Researcher: The target is a DnaA N-terminal domain-containing protein from unclassified Acidobacteriota.

Target sequence: MPAAPLYAILNSEAGGAEPSNRAMTIWDQVLDALRPKMPAEDFRRWFGATAHASDSGDQITVWVPTESIRRHIVLHYGDAIDRALAALGRQNTLVRLIVGGGDEDDEEE

Starting nanobody binder, numbered sequentially along the chain: QVQLQESGGGLVQAGGSLRLSCAASGNLPSNEAMGWYRQAPGKEREFVAAIPDDGRTFYADSVKGRFTISRDNAKNTVYLQMNSLKPEDTAVYYCASGNLEYWGQGTQVTVSS

Modeller: Every structure and binding outcome here comes from computation, and none from experiment.

Researcher: In the binder, CDR1's Glu32 hydrogen-bonds to target Ser54, and the backbone of CDR3's Gly98 to target Trp63. Can I order Glu32Asp + Gly98Ala without expecting to lose binding?

Modeller: No, predicted binding drops, and the variant has no reliable pose. Aspartate may fall short of Ser54, or alanine's methyl may crowd the backbone bond. The starting design remains the baseline.

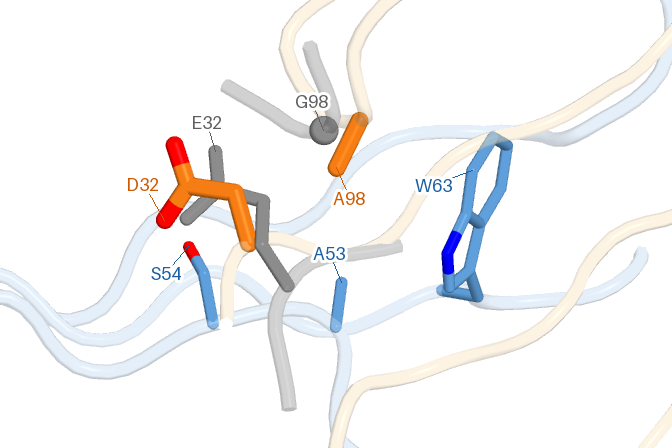
Glu32Asp + Gly98Ala near target Ala53, Ser54 and Trp63, with old side chains gray, new ones orange and target residues blue. Dashes in these pictures mark polar contacts in a single prediction; the description keeps to bonds found in a majority of the models.

Researcher: Binder Ala33 packs against target Ala53 and pairs with its backbone, while binder Leu100 rests on target Ile98. Would skipping Ala33Tyr + Leu100Phe mean missing a better predicted binder?

Modeller: No, binding is expected to decline, so skip it. The placement becomes uncertain. Either ring might be too bulky for its site, but this trial cannot say which.

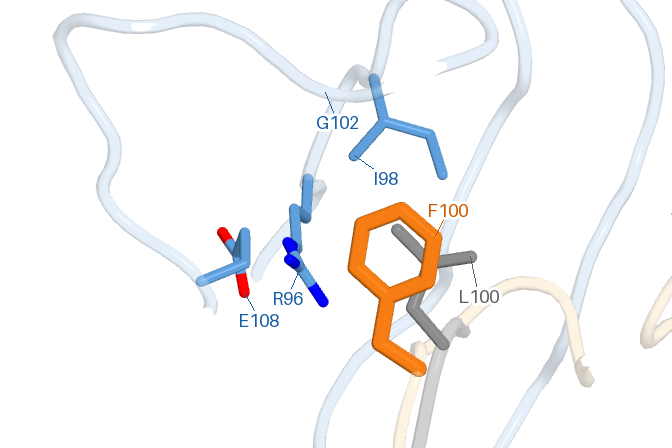
Leu100Phe near target Arg96, Ile98 and Gly102.

Researcher: In CDR2, Asp53 grazes target Arg22. Binder Arg56 hydrogen-bonds to the target backbone at Gly48 and Thr50 and lies against Ala51. Is Asp53Pro + Arg56Lys worth it?

Modeller: Probably not; binding is predicted to fall, with no dependable pose. Proline removes a charge and constrains the loop, while lysine lacks arginine's broad array of hydrogen-bond donors. Either could matter.

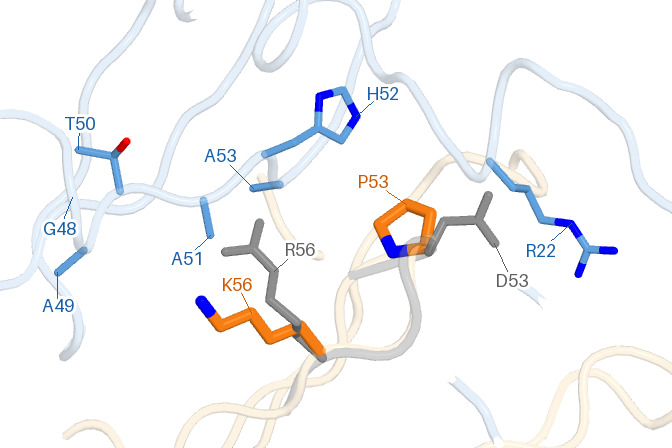
Asp53Pro + Arg56Lys near target Arg22, Gly48, Thr50 and Ala51.

Researcher: Back to the binder residues bonded to target Ser54 and Trp63. How does Glu32Thr + Gly98Ala alter recognition?

Modeller: Predicted recognition worsens, and the pose is unresolved. Both trials at this pair shorten Glu32 and add a methyl at position 98, so the causes remain entangled.

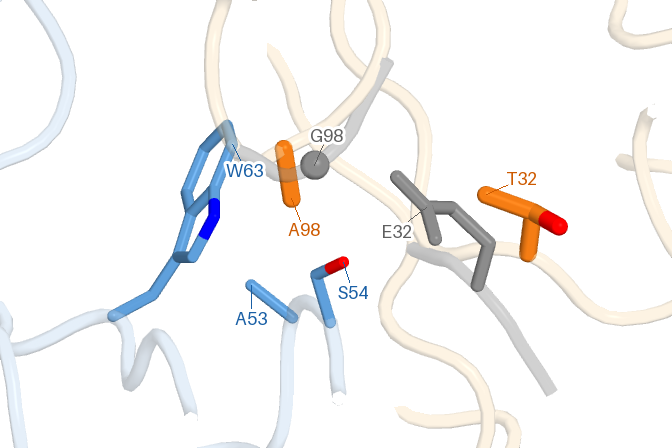
Glu32Thr + Gly98Ala near target Ala53, Ser54 and Trp63.

Researcher: Pro52 in CDR2 packs against target Ala51. Does Pro52Phe improve complementarity?

Modeller: Yes, modelled binding improves, making this the baseline. Phe52 keeps target Ala51 and adds His52, Ala53 and Trp63, so the ring probably covers surface that proline cannot reach. The binder also shifts: its Phe47 gains target Gly101, its Phe58 trades Ala51 for Trp63, and its Ala50 leaves Trp63.

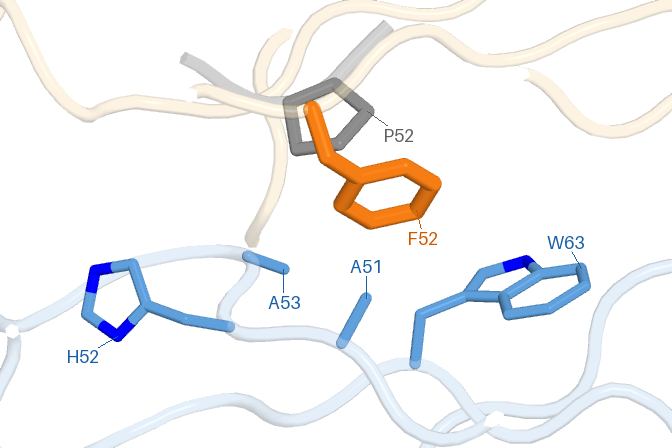
Pro52Phe near target Ala51, His52, Ala53 and Trp63.

Researcher: Asn31 in CDR1 only brushes target Thr25, His52 and Ala53. Would Asn31Tyr be preferred over the baseline?

Modeller: No, the baseline is predicted to bind far better, and the variant has no trustworthy placement. Light contact need not mean spare room: a broad, rigid ring may not fit here.

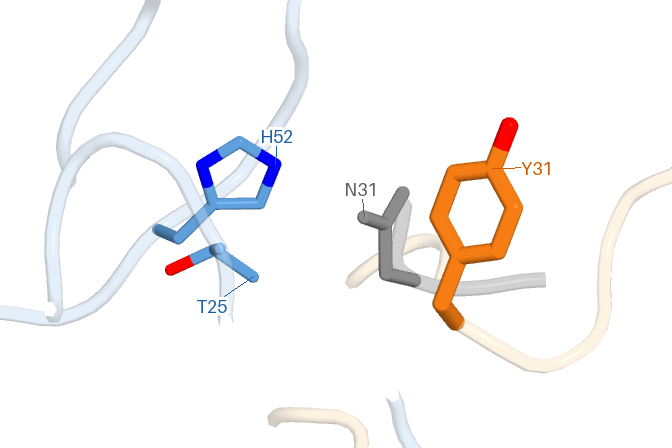
Asn31Tyr near target Thr25 and His52.

Researcher: In the current baseline, binder Asp53 forms a salt bridge with target Arg22. Can I order Asp53Gln and expect binding to hold?

Modeller: No, predicted binding drops sharply, and no clear pose emerges. Glutamine is polar but neutral, which suggests that the negative charge facing Arg22 matters.

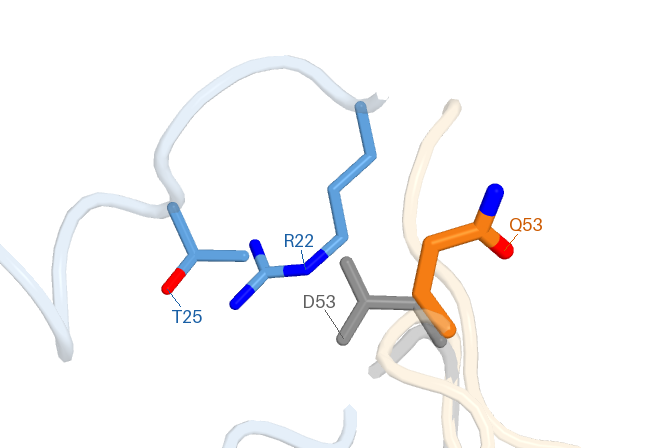
Asp53Gln near target Arg22 and Thr25.

Researcher: Phe58 in CDR2 packs against target Trp63. Asn99 in CDR3 touches target Ser54 and Thr61, and its backbone hydrogen-bonds to Arg96. If I drop Phe58Trp + Asn99Ser, do I miss a better predicted binder?

Modeller: Yes, keep it. The predicted gain is large, and it becomes the baseline. Trp58 spreads over target Trp63, Val64, Pro65 and Gly100, while Ser99 retains just the backbone bond to Arg96.

As the pose adjusts, binder Asn31 settles against target Thr25, and binder Ala50 and Gly98 regain Trp63. Binder Phe47 loses target Gly100, and Phe52 loses His52 and Ala53. The indole's wider coverage is a plausible reason for the gain, but the smaller serine could contribute too.

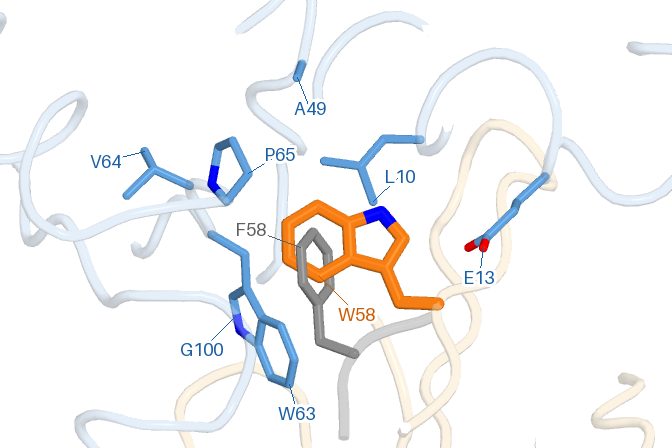
Phe58Trp near target Trp63, Val64, Pro65 and Gly100.

Researcher: Binder Phe52 now sits against target Ala51 and Trp63. Is reverting with Phe52Pro worth it?

Modeller: Probably not; a large loss of binding is predicted. Proline touches only Ala51. The binder moves, bringing its Ala33, Phe47 and Trp58 onto target Trp63, Gly100 and Ala51 respectively, but Phe47 loses Trp63 and Trp58 loses Pro65. The phenyl ring seems to support the surrounding packing as well as making its own contacts.

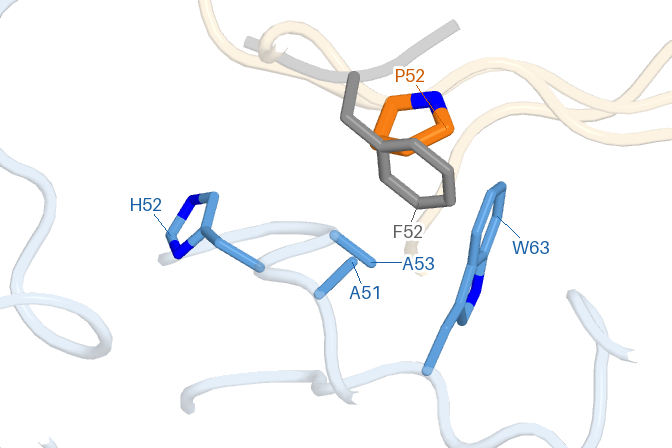
Phe52Pro near target Ala51, His52, Ala53 and Trp63.

Researcher: Binder Arg56 still hydrogen-bonds to the backbone of target Thr50 and lies against Ala51. How does Arg56Ala alter recognition?

Modeller: Computed recognition becomes far worse, without a credible pose. Alanine offers neither a side-chain hydrogen bond nor a long packing surface, so arginine probably helps anchor CDR2 to this target loop.

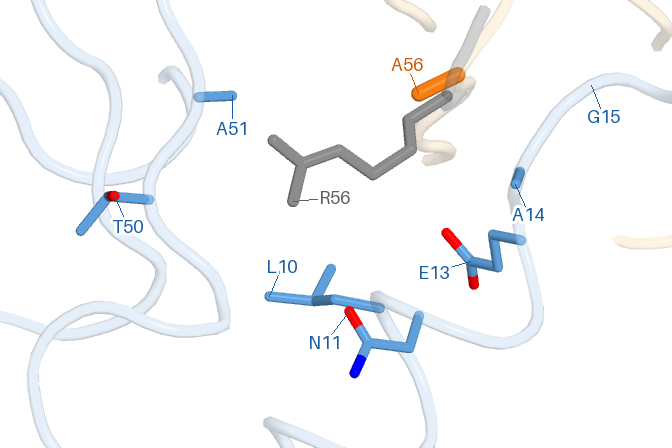
Arg56Ala near target Glu13, Thr50 and Ala51.

Researcher: Does Phe52Trp improve complementarity where the binder's phenyl ring meets target Ala51 and Trp63?

Modeller: No, predicted binding worsens greatly, and the placement is uncertain. Together with the proline trials, this suggests a size limit: proline underfills the site, tryptophan overfills it, and phenylalanine fits.

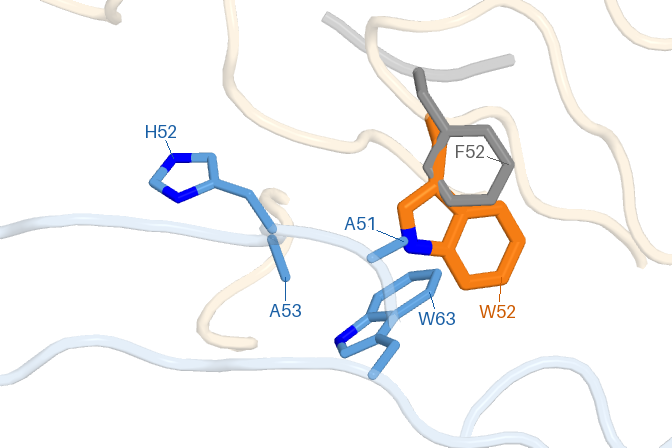
Phe52Trp near target Ala51, His52, Ala53 and Trp63.

Researcher: Gly55 in CDR2 has no consistent contact with the target. Would Gly55Phe be preferred over the baseline?

Modeller: No, they are predicted to bind about equally, so the baseline stays. The pose shifts, but the ring finds no lasting partner. Hydrophobic bulk seems to offer little without a surface to cover.

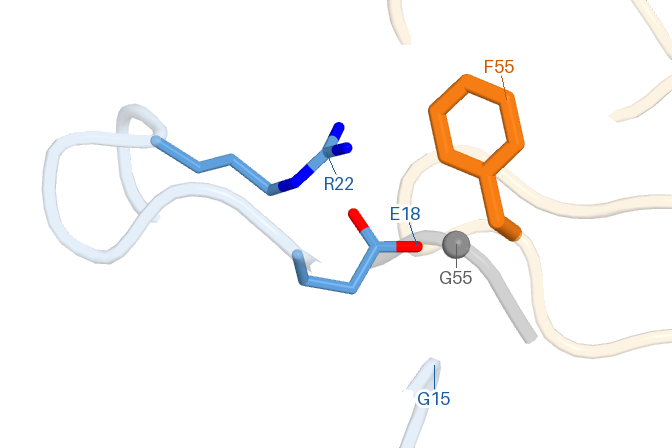
Gly55Phe with target Gly15, Glu18 and Arg22.

Researcher: Binder Thr57, like Gly55, makes no stable target contact. Can I order Gly55His + Thr57His without expecting weaker binding?

Modeller: No, binding is expected to drop. The pose moves, yet neither histidine engages the target consistently, so their contacts don't explain the loss.

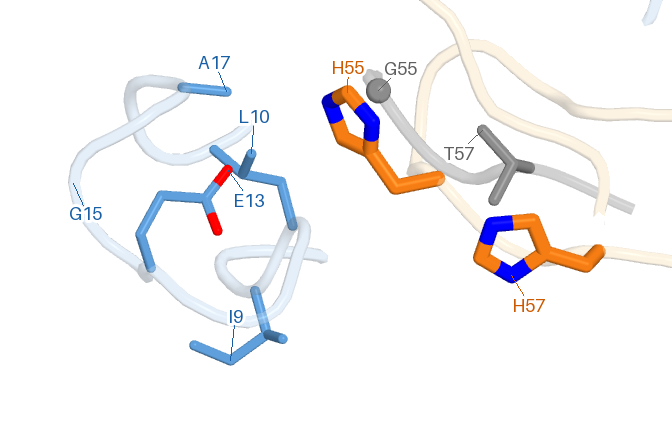
Gly55His + Thr57His with target Ile9, Leu10, Glu13 and Gly15.

Researcher: Binder Trp58 covers target Trp63, Val64, Pro65 and Gly100, and binder Leu100 meets target Ile98. Would leaving out Trp58Phe + Leu100Gly cost me a better predicted binder?

Modeller: No, leave it out; computed binding declines steeply, with no reliable pose. Both swaps remove nonpolar surface, which may loosen CDR2 and CDR3 together. Their separate effects are unknown.

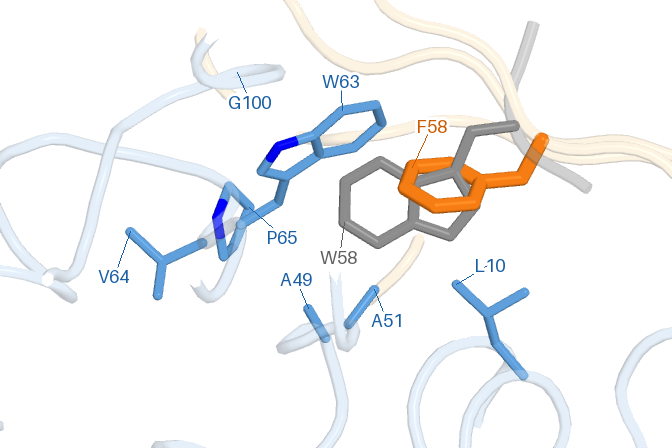
Trp58Phe near target Trp63, Val64, Pro65 and Gly100.

Researcher: What about Trp58Tyr + Gly98Met, changing that same binder ring and the glycine whose backbone bonds to target Trp63? Worth it?

Modeller: Probably not; binding is predicted to fall a long way, and the pose is unclear. Tyrosine may cover less of the patch, while methionine may obstruct the backbone's close approach.

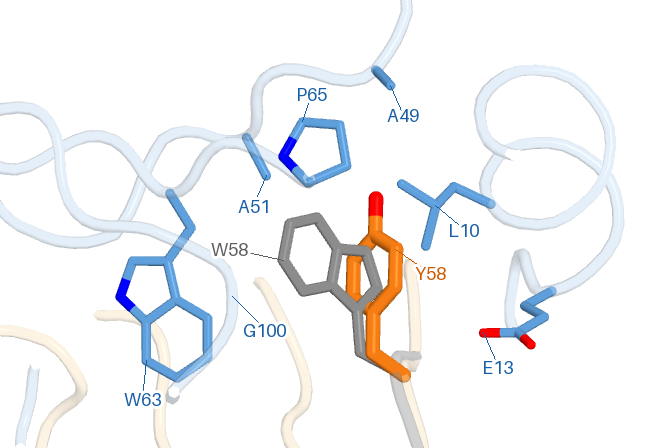
Trp58Tyr near target Trp63, Pro65 and Gly100.

Researcher: How does Gly98Pro alone alter recognition, given that binder residue's backbone bond to target Trp63?

Modeller: Modelled recognition is much worse, with no convincing placement. Proline adds bulk, restricts the backbone and lacks an amide hydrogen, any of which could disrupt that bond. The alanine and methionine variants also fit a need for glycine, though they carry other swaps.

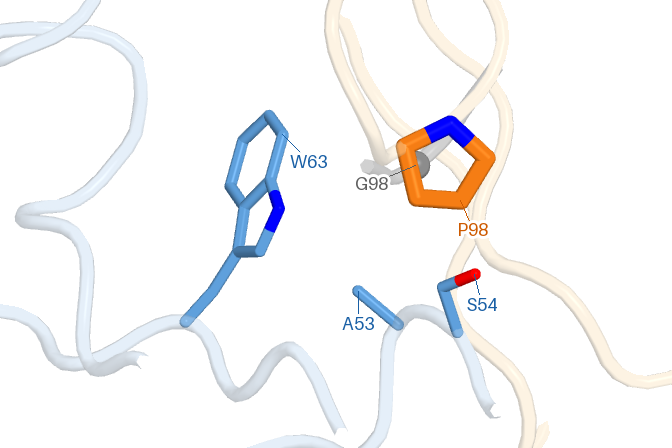
Gly98Pro near target Ala53, Ser54 and Trp63.

Researcher: In CDR1, Ser30 has no persistent target contact, and Asn31 packs against target Thr25. Does Ser30Val + Asn31Gln improve complementarity?

Modeller: Yes, predicted binding improves, and this becomes the baseline. Gln31 keeps Thr25 and adds a hydrogen bond to the backbone of target Ala23, while Val30 finds no regular partner. Glutamine's flexible extra reach may succeed where tyrosine's bulk does not, although an indirect contribution from valine remains possible.

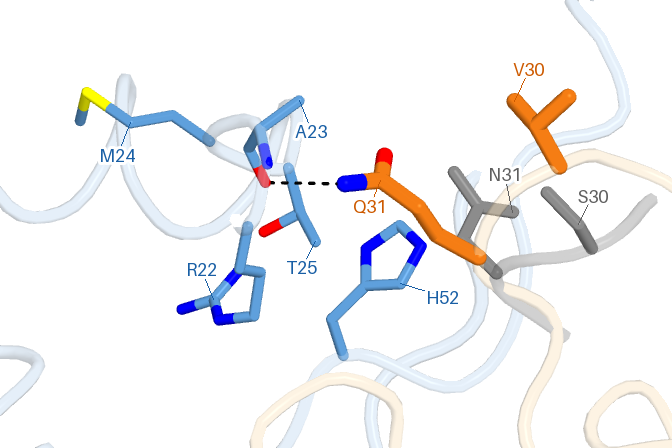
Ser30Val + Asn31Gln near target Arg22, Ala23 and Thr25.

Researcher: Which design comes out best overall?

Modeller: The one carrying Ser30Val + Asn31Gln + Pro52Phe + Phe58Trp + Asn99Ser. It has a confidently modelled interface and is predicted to bind far better than the starting design.

Final binder sequence: QVQLQESGGGLVQAGGSLRLSCAASGNLPVQEAMGWYRQAPGKEREFVAAIFDDGRTWYADSVKGRFTISRDNAKNTVYLQMNSLKPEDTAVYYCASGSLEYWGQGTQVTVSS

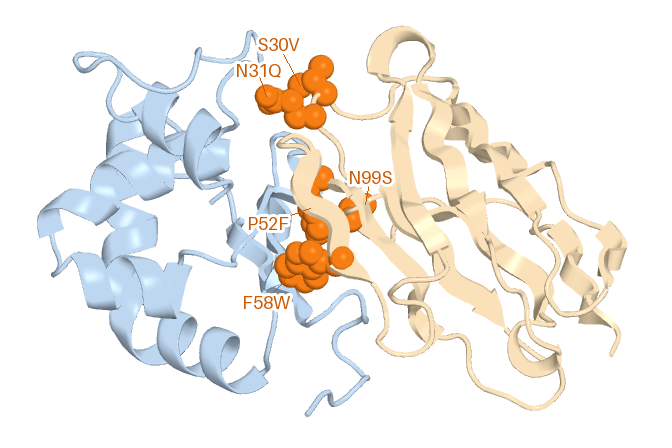
The whole final complex, with the target pale blue, the binder pale orange and side chains that differ from the start as orange spheres.

Researcher: What does this target want from a binder?

Modeller: The predictions favor nonpolar packing around target Trp63, supplied by binder Phe47, Ala50, Phe52 and Trp58. Position 52 suits phenylalanine specifically, while tryptophan at 58 extends the coverage to target Val64, Pro65 and Gly100. Binder Leu100 covers target Ile98, and framework Tyr37 packs against target Gly101 and bonds to its backbone.

Around that core, they favor a negative charge at binder position 53 for target Arg22, and long polar side chains: Arg56 for the target's Thr50 backbone, Gln31 for its Ala23 backbone and Glu32 for its Ser54. Small binder residues Ala33, Gly98 and Ser99 make backbone bonds to target Ala53, Trp63 and Arg96 respectively. The evidence for positions 30, 32, 33, 58, 99 and 100, and for glutamine at 31, comes only from paired swaps.

In the binder, the predictions argue against tyrosine at 31, proline or tryptophan at 52, neutralizing Asp53, truncating Arg56 and replacing Gly98, and they show no benefit from adding rings at 55 or 57.